The target was ribose-5-phosphate isomerase from an unclassified member of candidate division Zixibacteria, and the sequence used may represent only one domain. The site combined helices, strands and loops, with charged side chains set among nonpolar ones. The binder was a 126-residue nanobody.

Target sequence: MARRQYHVYVIKLDEGFALTRAAKEANPDMNADKECLYVGYSSKTPEARFEEHTAGRRSKKGFPLYSRKVRKWGLCLLPEMYEDYNPIKSRGEAIKLEKKLTRRFRRQGYTVWSN

Starting nanobody: QVQLVESGGGLVQPGGSLRLSCAASGSTFILLGSGWYRQAPGKQRELVAHINLIDDTNYADSVKGRFTISRDNAKNTVYLQMNSLKPEDTAVYYCNEKRLRYSSSGRVVGRPETSWGQGTQVTVSS

Folding the sequences together gives this model.
Amino acid sequence: MARRQYHVYVIKLDEGFALTRAAKEANPDMNADKECLYVGYSSKTPEARFEEHTAGRRSKKGFPLYSRKVRKWGLCLLPEMYEDYNPIKSRGEAIKLEKKLTRRFRRQGYTVWSN
Amino acid sequence: QVQLVESGGGLVQPGGSLRLSCAASGSTFILLGSGWYRQAPGKQRELVAHINLIDDTNYADSVKGRFTISRDNAKNTVYLQMNSLKPEDTAVYYCNEKRLRYSSSGRVVGRPETSWGQGTQVTVSS
């Protein structure tokens, strides 16, 4: 029985992200009327993970634990977009869900970044 | 309740200039960011310029070097200076703003609110 739990989360990004080349290349169907989003997963809670991003935390070995996109553009968590999926029992299921949500939001016209 | 009013649109010849204003009225808020969007007939609305809380600016490629977004916090107004105008800049221009909400205790609460203006027509024609 797995004891570790995983969480998906969605962060609202500042709309300036939509004007970057990275955003345009990843989101050919972006709609200016829709929000910019970051979709991620973590073994930590969404709140703890968001704090890691915004604080620019690094691992013991010095590797960034943050996304540069969230550190630069991140505004707030959007719990209504993800809270009902959590907790998730396996990392593999969390990764699948992260990708599924990313694709779904992109099809709906959101401008989405994910790892 | 916050109202956004765009002004400064009009008819101008190619190569000319216009300055759009987006004035906010209502309660005082912390402004997270503002954007200028445009929509030409039969086209999707597009973001053309964005300014964030710390005055970082971003522009669509089609307007870089010609348009400048700026902010005057004392007047609660965001501007779009449009120079070297071209017929393809013809559109209805909209501003929006994202703002934080405060509780009665002065704490930031909830997710940012977005407000849109009603739009101002810009026509570039000889």

All structures and binding effects described here were computed from modelled interfaces, not measured. Residues are numbered sequentially along each chain, not by an antibody scheme.

At the start, the nanobody engaged the target through its framework as well as its binding loops, CDR1 to CDR3. Each mutant was made from the working design, the best up to that point, and compared with it. Changes were carried forward only where stated.

## Mutant 1: N58T

Asn58 in the binder's CDR2 rested against target Leu19. With threonine in its place, the design ranked worse. Thr58 still met Leu19, so the contacts did not explain the decline, though a side chain branching close to the backbone may have fitted less well.

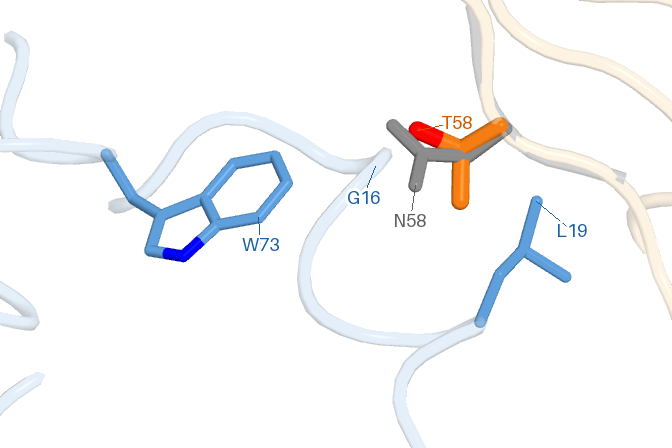
N58T is shown with the old side chain in gray, the new one in orange, and target Gly16, Leu19 and Trp73 in blue. The close-ups each come from a single predicted structure, whose polar contacts are dashed; a bond that most other predictions lack is treated as absent in the text.

## Mutant 2: R111G

This change removed the side chain of CDR3 Arg111, which formed salt bridges with target Glu35 and Glu80. The mutant ranked far worse and could not be placed reliably on the target. Glycine probably left a gap at the interface and may also have loosened the loop.

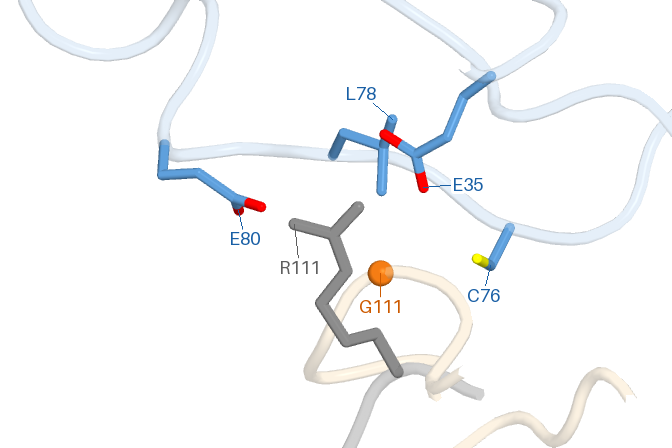
R111G is overlaid on the earlier pose beside target Glu35, Cys76, Leu78 and Glu80.

## Mutant 3: F29L

Leucine replaced Phe29, a CDR1 residue with no lasting target contact. The result ranked better and became the working design. Leu29 made no lasting contact either. Elsewhere, binder Arg111 gained packing against target Glu35, while binder Lys98 lost its packing against target Glu15. The benefit was presumably indirect, perhaps through the shape of CDR1.

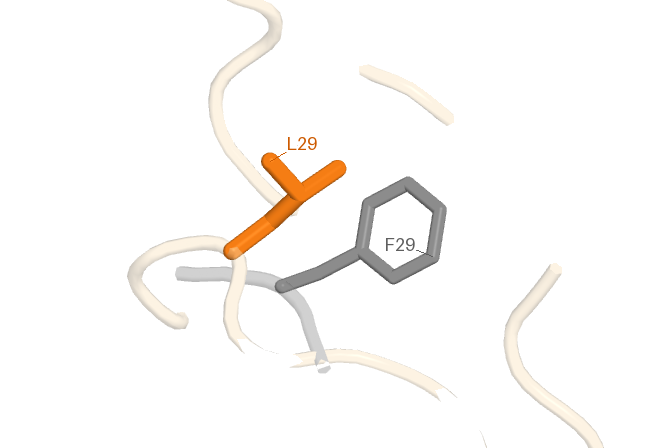
F29L is shown with no target residue near enough to draw.

## Mutant 4: G110M

Gly110 in CDR3, which only grazed target Cys76, became methionine. The ranking was essentially unchanged. Met110 likewise only brushed Cys76, suggesting that the added side chain found little to hold. Packing was lost between binder His50 and target Asp14, and between binder Arg111 and target Glu35.

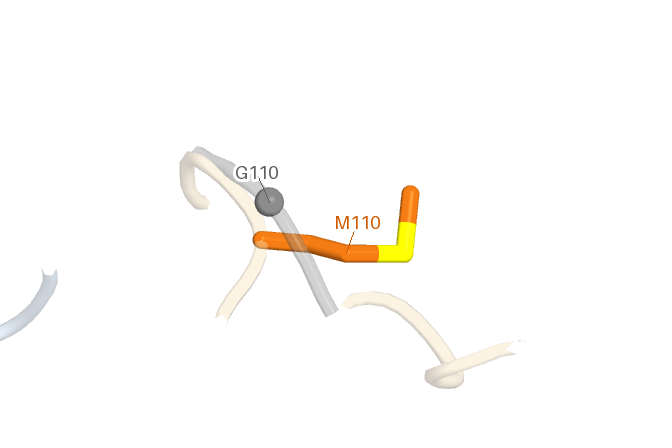
G110M appears with no target residue close enough to include.

## Mutant 5: N58K

Lysine was substituted for binder Asn58, the neighbour of target Leu19. This mutant ranked far worse, and no dependable model of its complex emerged. A flexible, positively charged side chain may have been poorly suited to a spot beside the target's nonpolar Leu19 and like-charged Lys72.

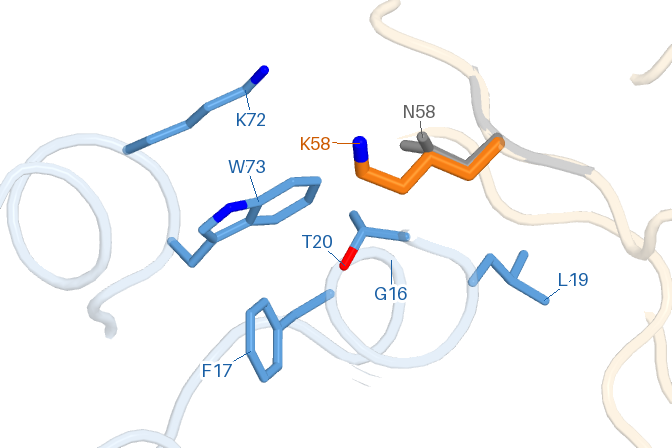
N58K is overlaid on the earlier pose near target Gly16, Leu19, Lys72 and Trp73.

## Mutant 6: D55G/N58F/L100V

Of the binder residues changed here, Asn58 touched target Leu19, whereas Asp55 in CDR2 and Leu100 in CDR3 had no persistent partners. Together the changes ranked worse.

Phe58 lay against target Gly16 and Trp73 instead of Leu19, and Gly55 and Val100 remained unengaged. Binder Lys98 and Val108 gained packing with target Glu15 and Cys76, respectively, while binder Arg111 lost its packing with target Glu35. Leaving Leu19 may have been costly, but no single change could be blamed.

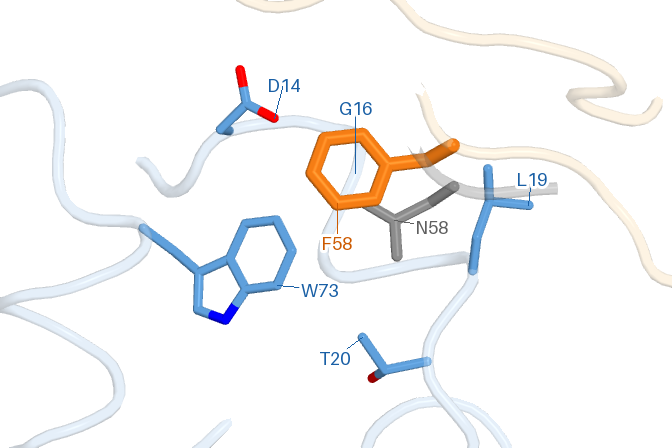
N58F is shown among target Asp14, Gly16, Leu19, Thr20 and Trp73.

## Mutant 7: P112Q

Pro112 in CDR3 sat against Lys12 and Cys76 on the target's strands. Exchanging it for glutamine gave a design that ranked far worse, with no trustworthy binding orientation. Proline offers a compact nonpolar ring and restricts the backbone, and either property could have mattered here.

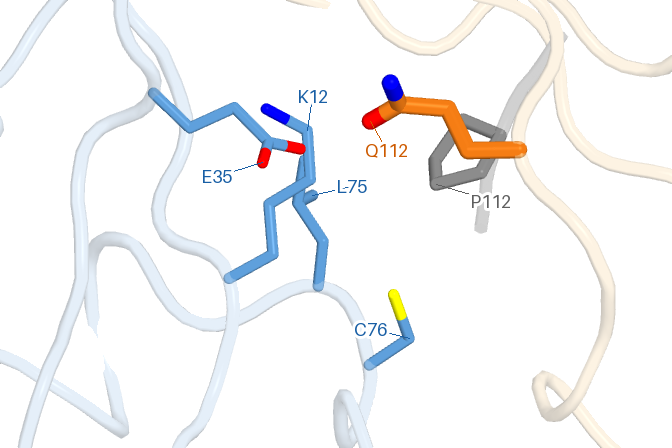
P112Q is overlaid on the earlier pose beside target Lys12, Glu35, Leu75 and Cys76.

## Mutant 8: G110D

Aspartate replaced binder Gly110, which lay at the fringe of target Cys76. The mutant ranked worse. Contact with Cys76 stayed marginal, binder Lys98 regained packing with target Glu15, and binder Arg111 lost it with target Glu35. Since methionine had been tolerated, size alone was an unlikely cause. A negative charge near the target's Glu35 and Glu80 was a more plausible one.

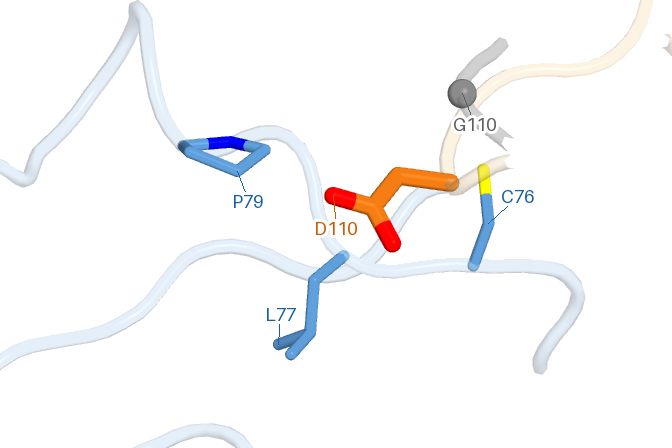
G110D is shown near target Cys76, Leu77 and Pro79.

## Mutant 9: Y59I

Tyr59 in CDR2 made only glancing contact with target Leu19. Its isoleucine mutant ranked about level with the working design. Ile59 was just as peripheral, suggesting that the aromatic ring had contributed little. Binder Asn58 and Lys98 gained packing with target Gly16 and Glu15, respectively, without a net benefit.

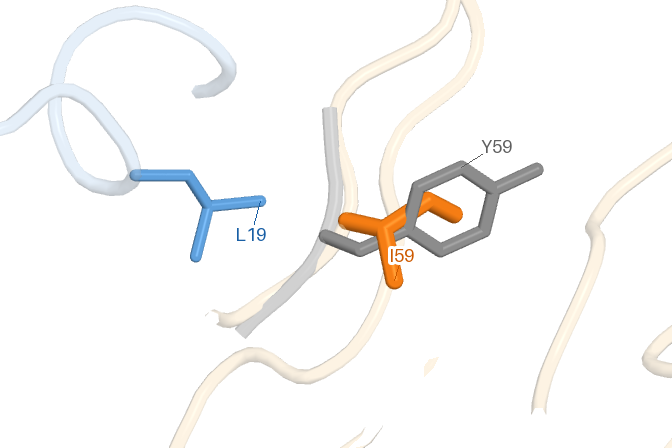
Y59I is shown beside target Leu19.

## Mutant 10: N58Q/G110Y/P112D

These changes replaced binder Asn58, next to target Leu19; binder Gly110, just within reach of target Cys76; and binder Pro112, against target Lys12 and Cys76. The combination ranked far worse, and its position on the target was uncertain. Loss of the proline was a reasonable suspect after P112Q, although the effects could not be separated.

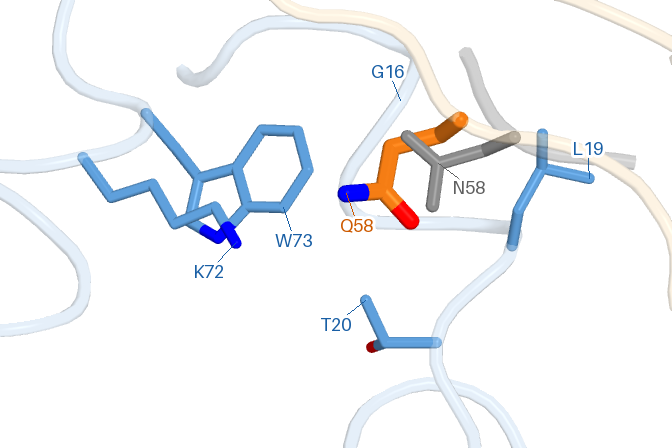
N58Q is shown with target Gly16, Leu19, Thr20, Lys72 and Trp73.

## Mutant 11: N58V

Valine took the place of binder Asn58 beside target Leu19. The design ranked far worse and yielded no reliable interface. Valine branches like threonine but lacks its hydroxyl, so a short, branched shape and lost polarity may both have counted against it. A nonpolar side chain was evidently not enough, even next to a leucine.

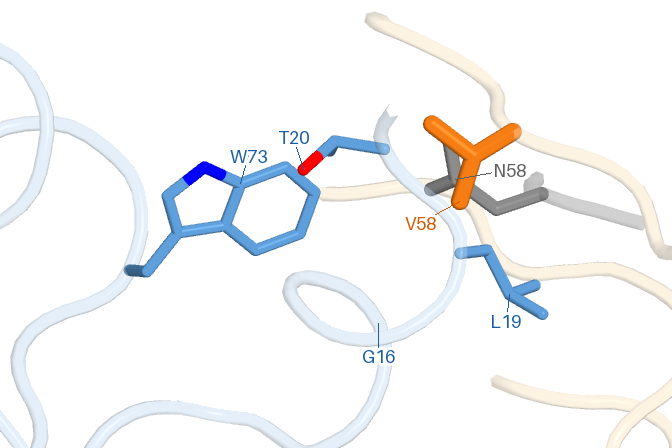
N58V is shown with target Gly16, Leu19, Thr20 and Trp73.

## Mutant 12: N58H/Y59T/P112R

Before these changes, binder Asn58 leaned on target Leu19, binder Tyr59 skimmed the same residue, and binder Pro112 met target Lys12 and Cys76. The mutant ranked far worse, leaving no credible arrangement to inspect. Arginine might have loosened CDR3 or been repelled by target Lys12, but the CDR2 changes could also have contributed.

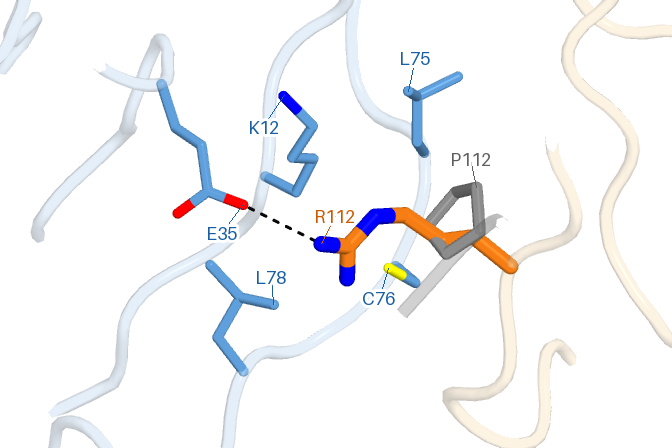
P112R is shown among target Lys12, Glu35, Leu75, Cys76 and Leu78.

## Mutant 13: N58Y

Tyrosine took the place of binder Asn58 beside target Leu19. This mutant ranked better and became the working design, now carrying F29L/N58Y.

Tyr58 kept the Leu19 contact and extended to target Gly16 and Trp73, while binder Lys98 regained packing with target Glu15. A glycine in a helix leaves room for a flat ring to approach, and the tyrosine probably helped by covering that surface and the neighbouring leucine and tryptophan together.

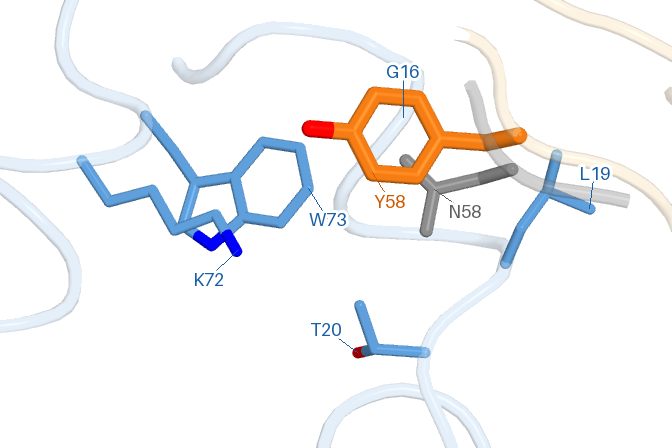
N58Y is shown with target Gly16, Leu19, Thr20, Lys72 and Trp73.

## Mutant 14: Y58A

Binder Tyr58, spanning target Gly16, Leu19 and Trp73, was cut back to alanine. The result ranked far worse and could not be positioned with confidence. A methyl group presumably covered too little of this patch, supporting a role for the ring in predicted binding.

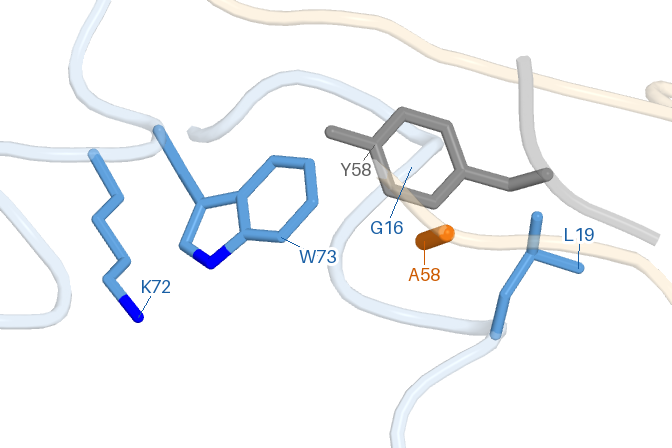
Y58A is shown beside target Gly16, Leu19, Lys72 and Trp73.

## Mutant 15: N52K/Y58F/P112N

In CDR2, Asn52 lightly touched target Asp14, and Tyr58 covered target Gly16, Leu19 and Trp73. In CDR3, Pro112 adjoined target Lys12 and Cys76. With all three replaced, the nanobody ranked far worse and had no well-defined placement. Removing the proline might have sufficed, so this was not a clean comparison of phenylalanine with tyrosine.

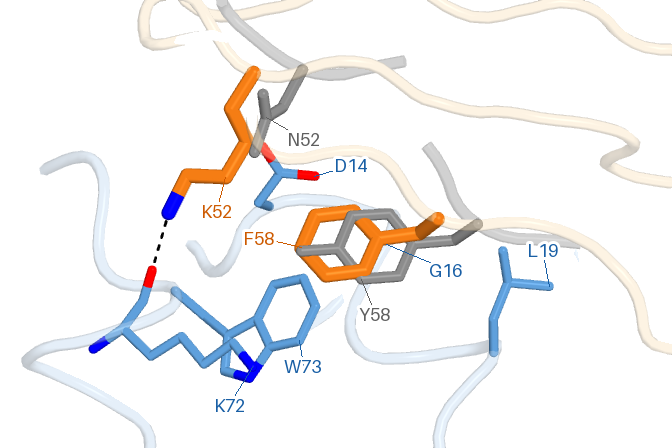
N52K/Y58F is shown with target Asp14, Gly16, Leu19, Lys72 and Trp73.

## Mutant 16: I54N/D55G/D56E

The consecutive CDR2 residues Ile54, Asp55 and Asp56, none in steady contact with the target, were changed together. The mutant ranked better, and all three changes entered the working design.

Glu56 formed a salt bridge with target Lys72, and binder Tyr58 gained a hydrogen bond to that lysine. Asn54 and Gly55 remained without stable partners. Glutamate's extra methylene may have supplied the necessary reach, perhaps aided by a more flexible loop, but no mutant isolated its contribution.

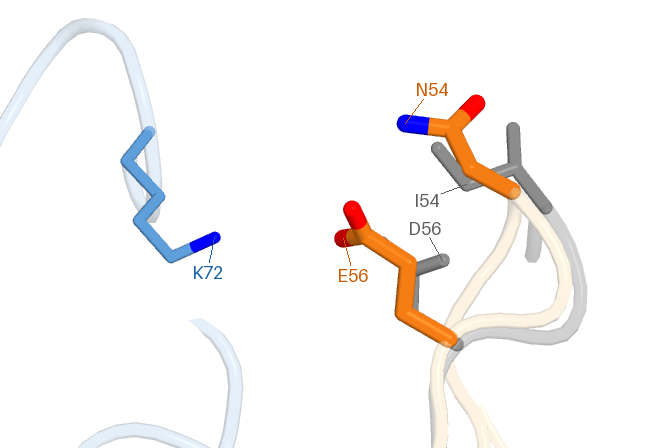
I54N/D56E is shown with target Lys72.

## Mutant 17: R111I

Binder Arg111, then salt-bridged to target Glu35 and Glu80 and resting against target Leu78, became isoleucine. The two designs ranked about the same, and arginine was retained.

Ile111 nestled against target Glu35 and Met81. Binder Lys98 gained packing and a salt bridge with Glu35, and binder Arg107 paired with target Glu83. Meanwhile, binder His50 lost contact with target Gly16, and binder Tyr58 lost its packing with target Leu19 and its hydrogen bond to target Lys72. Gains and losses apparently balanced. Set beside R111G, this suggested that position 111 needed a substantial side chain, though not necessarily a charged one.

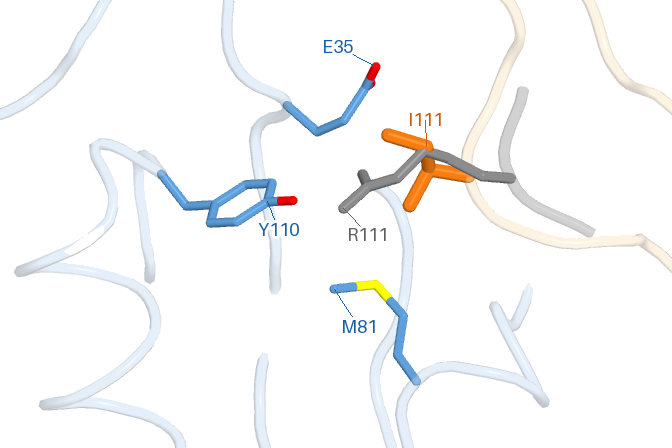
R111I is shown with the earlier binder overlaid on the new pose, near target Glu35, Met81 and Tyr110.

## Mutant 18: H50K/R111G/P112I

His50 in CDR2 hydrogen-bonded to target Asp14 and lay along Asp14, Glu15 and Gly16. Binder Arg111 engaged target Glu35, Leu78 and Glu80, and binder Pro112 met target Lys12 and Cys76. Changing all three produced a mutant that ranked far worse, with no convincing complex. R111G and a proline replacement had each been damaging alone, so the effect of H50K remained unknown.

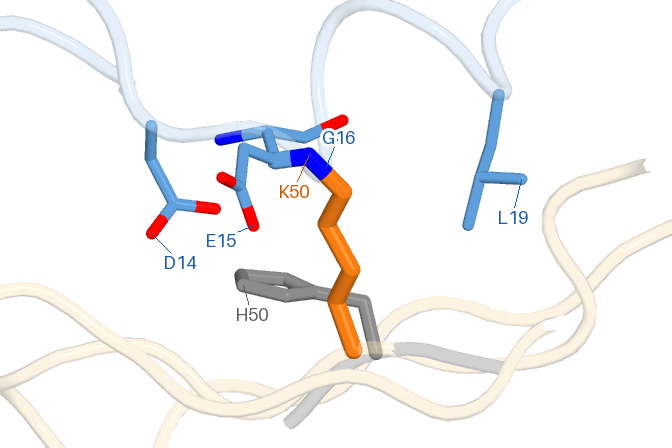
H50K is shown beside target Asp14, Glu15, Gly16 and Leu19.

## What the predictions favored

The best design overall was mutant 16, which carried F29L/I54N/D55G/D56E/N58Y. It ranked far better than the starting nanobody, and its interface was predicted with confidence.

Final nanobody: QVQLVESGGGLVQPGGSLRLSCAASGSTLILLGSGWYRQAPGKQRELVAHINLNGETYYADSVKGRFTISRDNAKNTVYLQMNSLKPEDTAVYYCNEKRLRYSSSGRVVGRPETSWGQGTQVTVSS

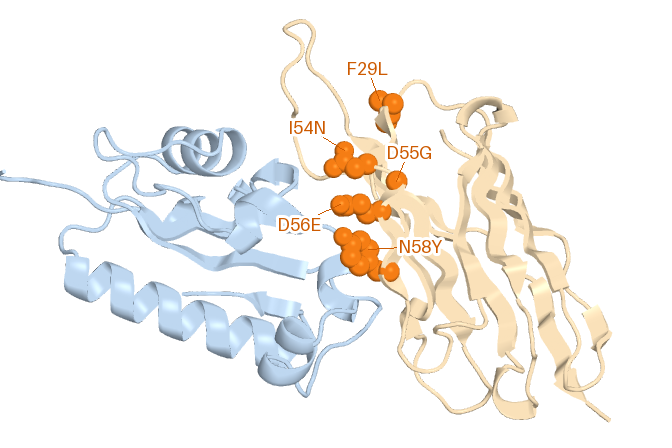
The final complex is shown with the target in pale blue, the binder in pale orange, and side chains that differ from the start as orange spheres.

In CDR2, the predictions favored tyrosine at position 58, with a ring to cover target Gly16, Leu19 and Trp73 and a hydrogen bond to target Lys72. They also favored Glu56 paired with that lysine, in the company of Asn54 and Gly55. In CDR3, they favored proline at 112 against target Lys12 and Cys76, and a sizeable residue at 111 near target Glu35, either arginine for salt bridges or isoleucine for packing. Leucine was preferred to phenylalanine at binder position 29, away from the interface.

Other modelled contacts supported the complex but were never tested singly. Binder His50 lay along target Asp14 to Gly16, binder Lys98 against target Lys12 and Glu15, and binder Leu32 against target Leu75. From the framework, Tyr37 met target Ala32, Leu47 met target Glu15 and Leu19, and Arg45 and Asp61 formed salt bridges with target Asp33 and Lys24, respectively.

In the binder, the predictions disfavored alanine, valine, threonine or lysine at 58, aspartate at 110 and glycine at 111, and every mutant lacking Pro112 ranked far worse.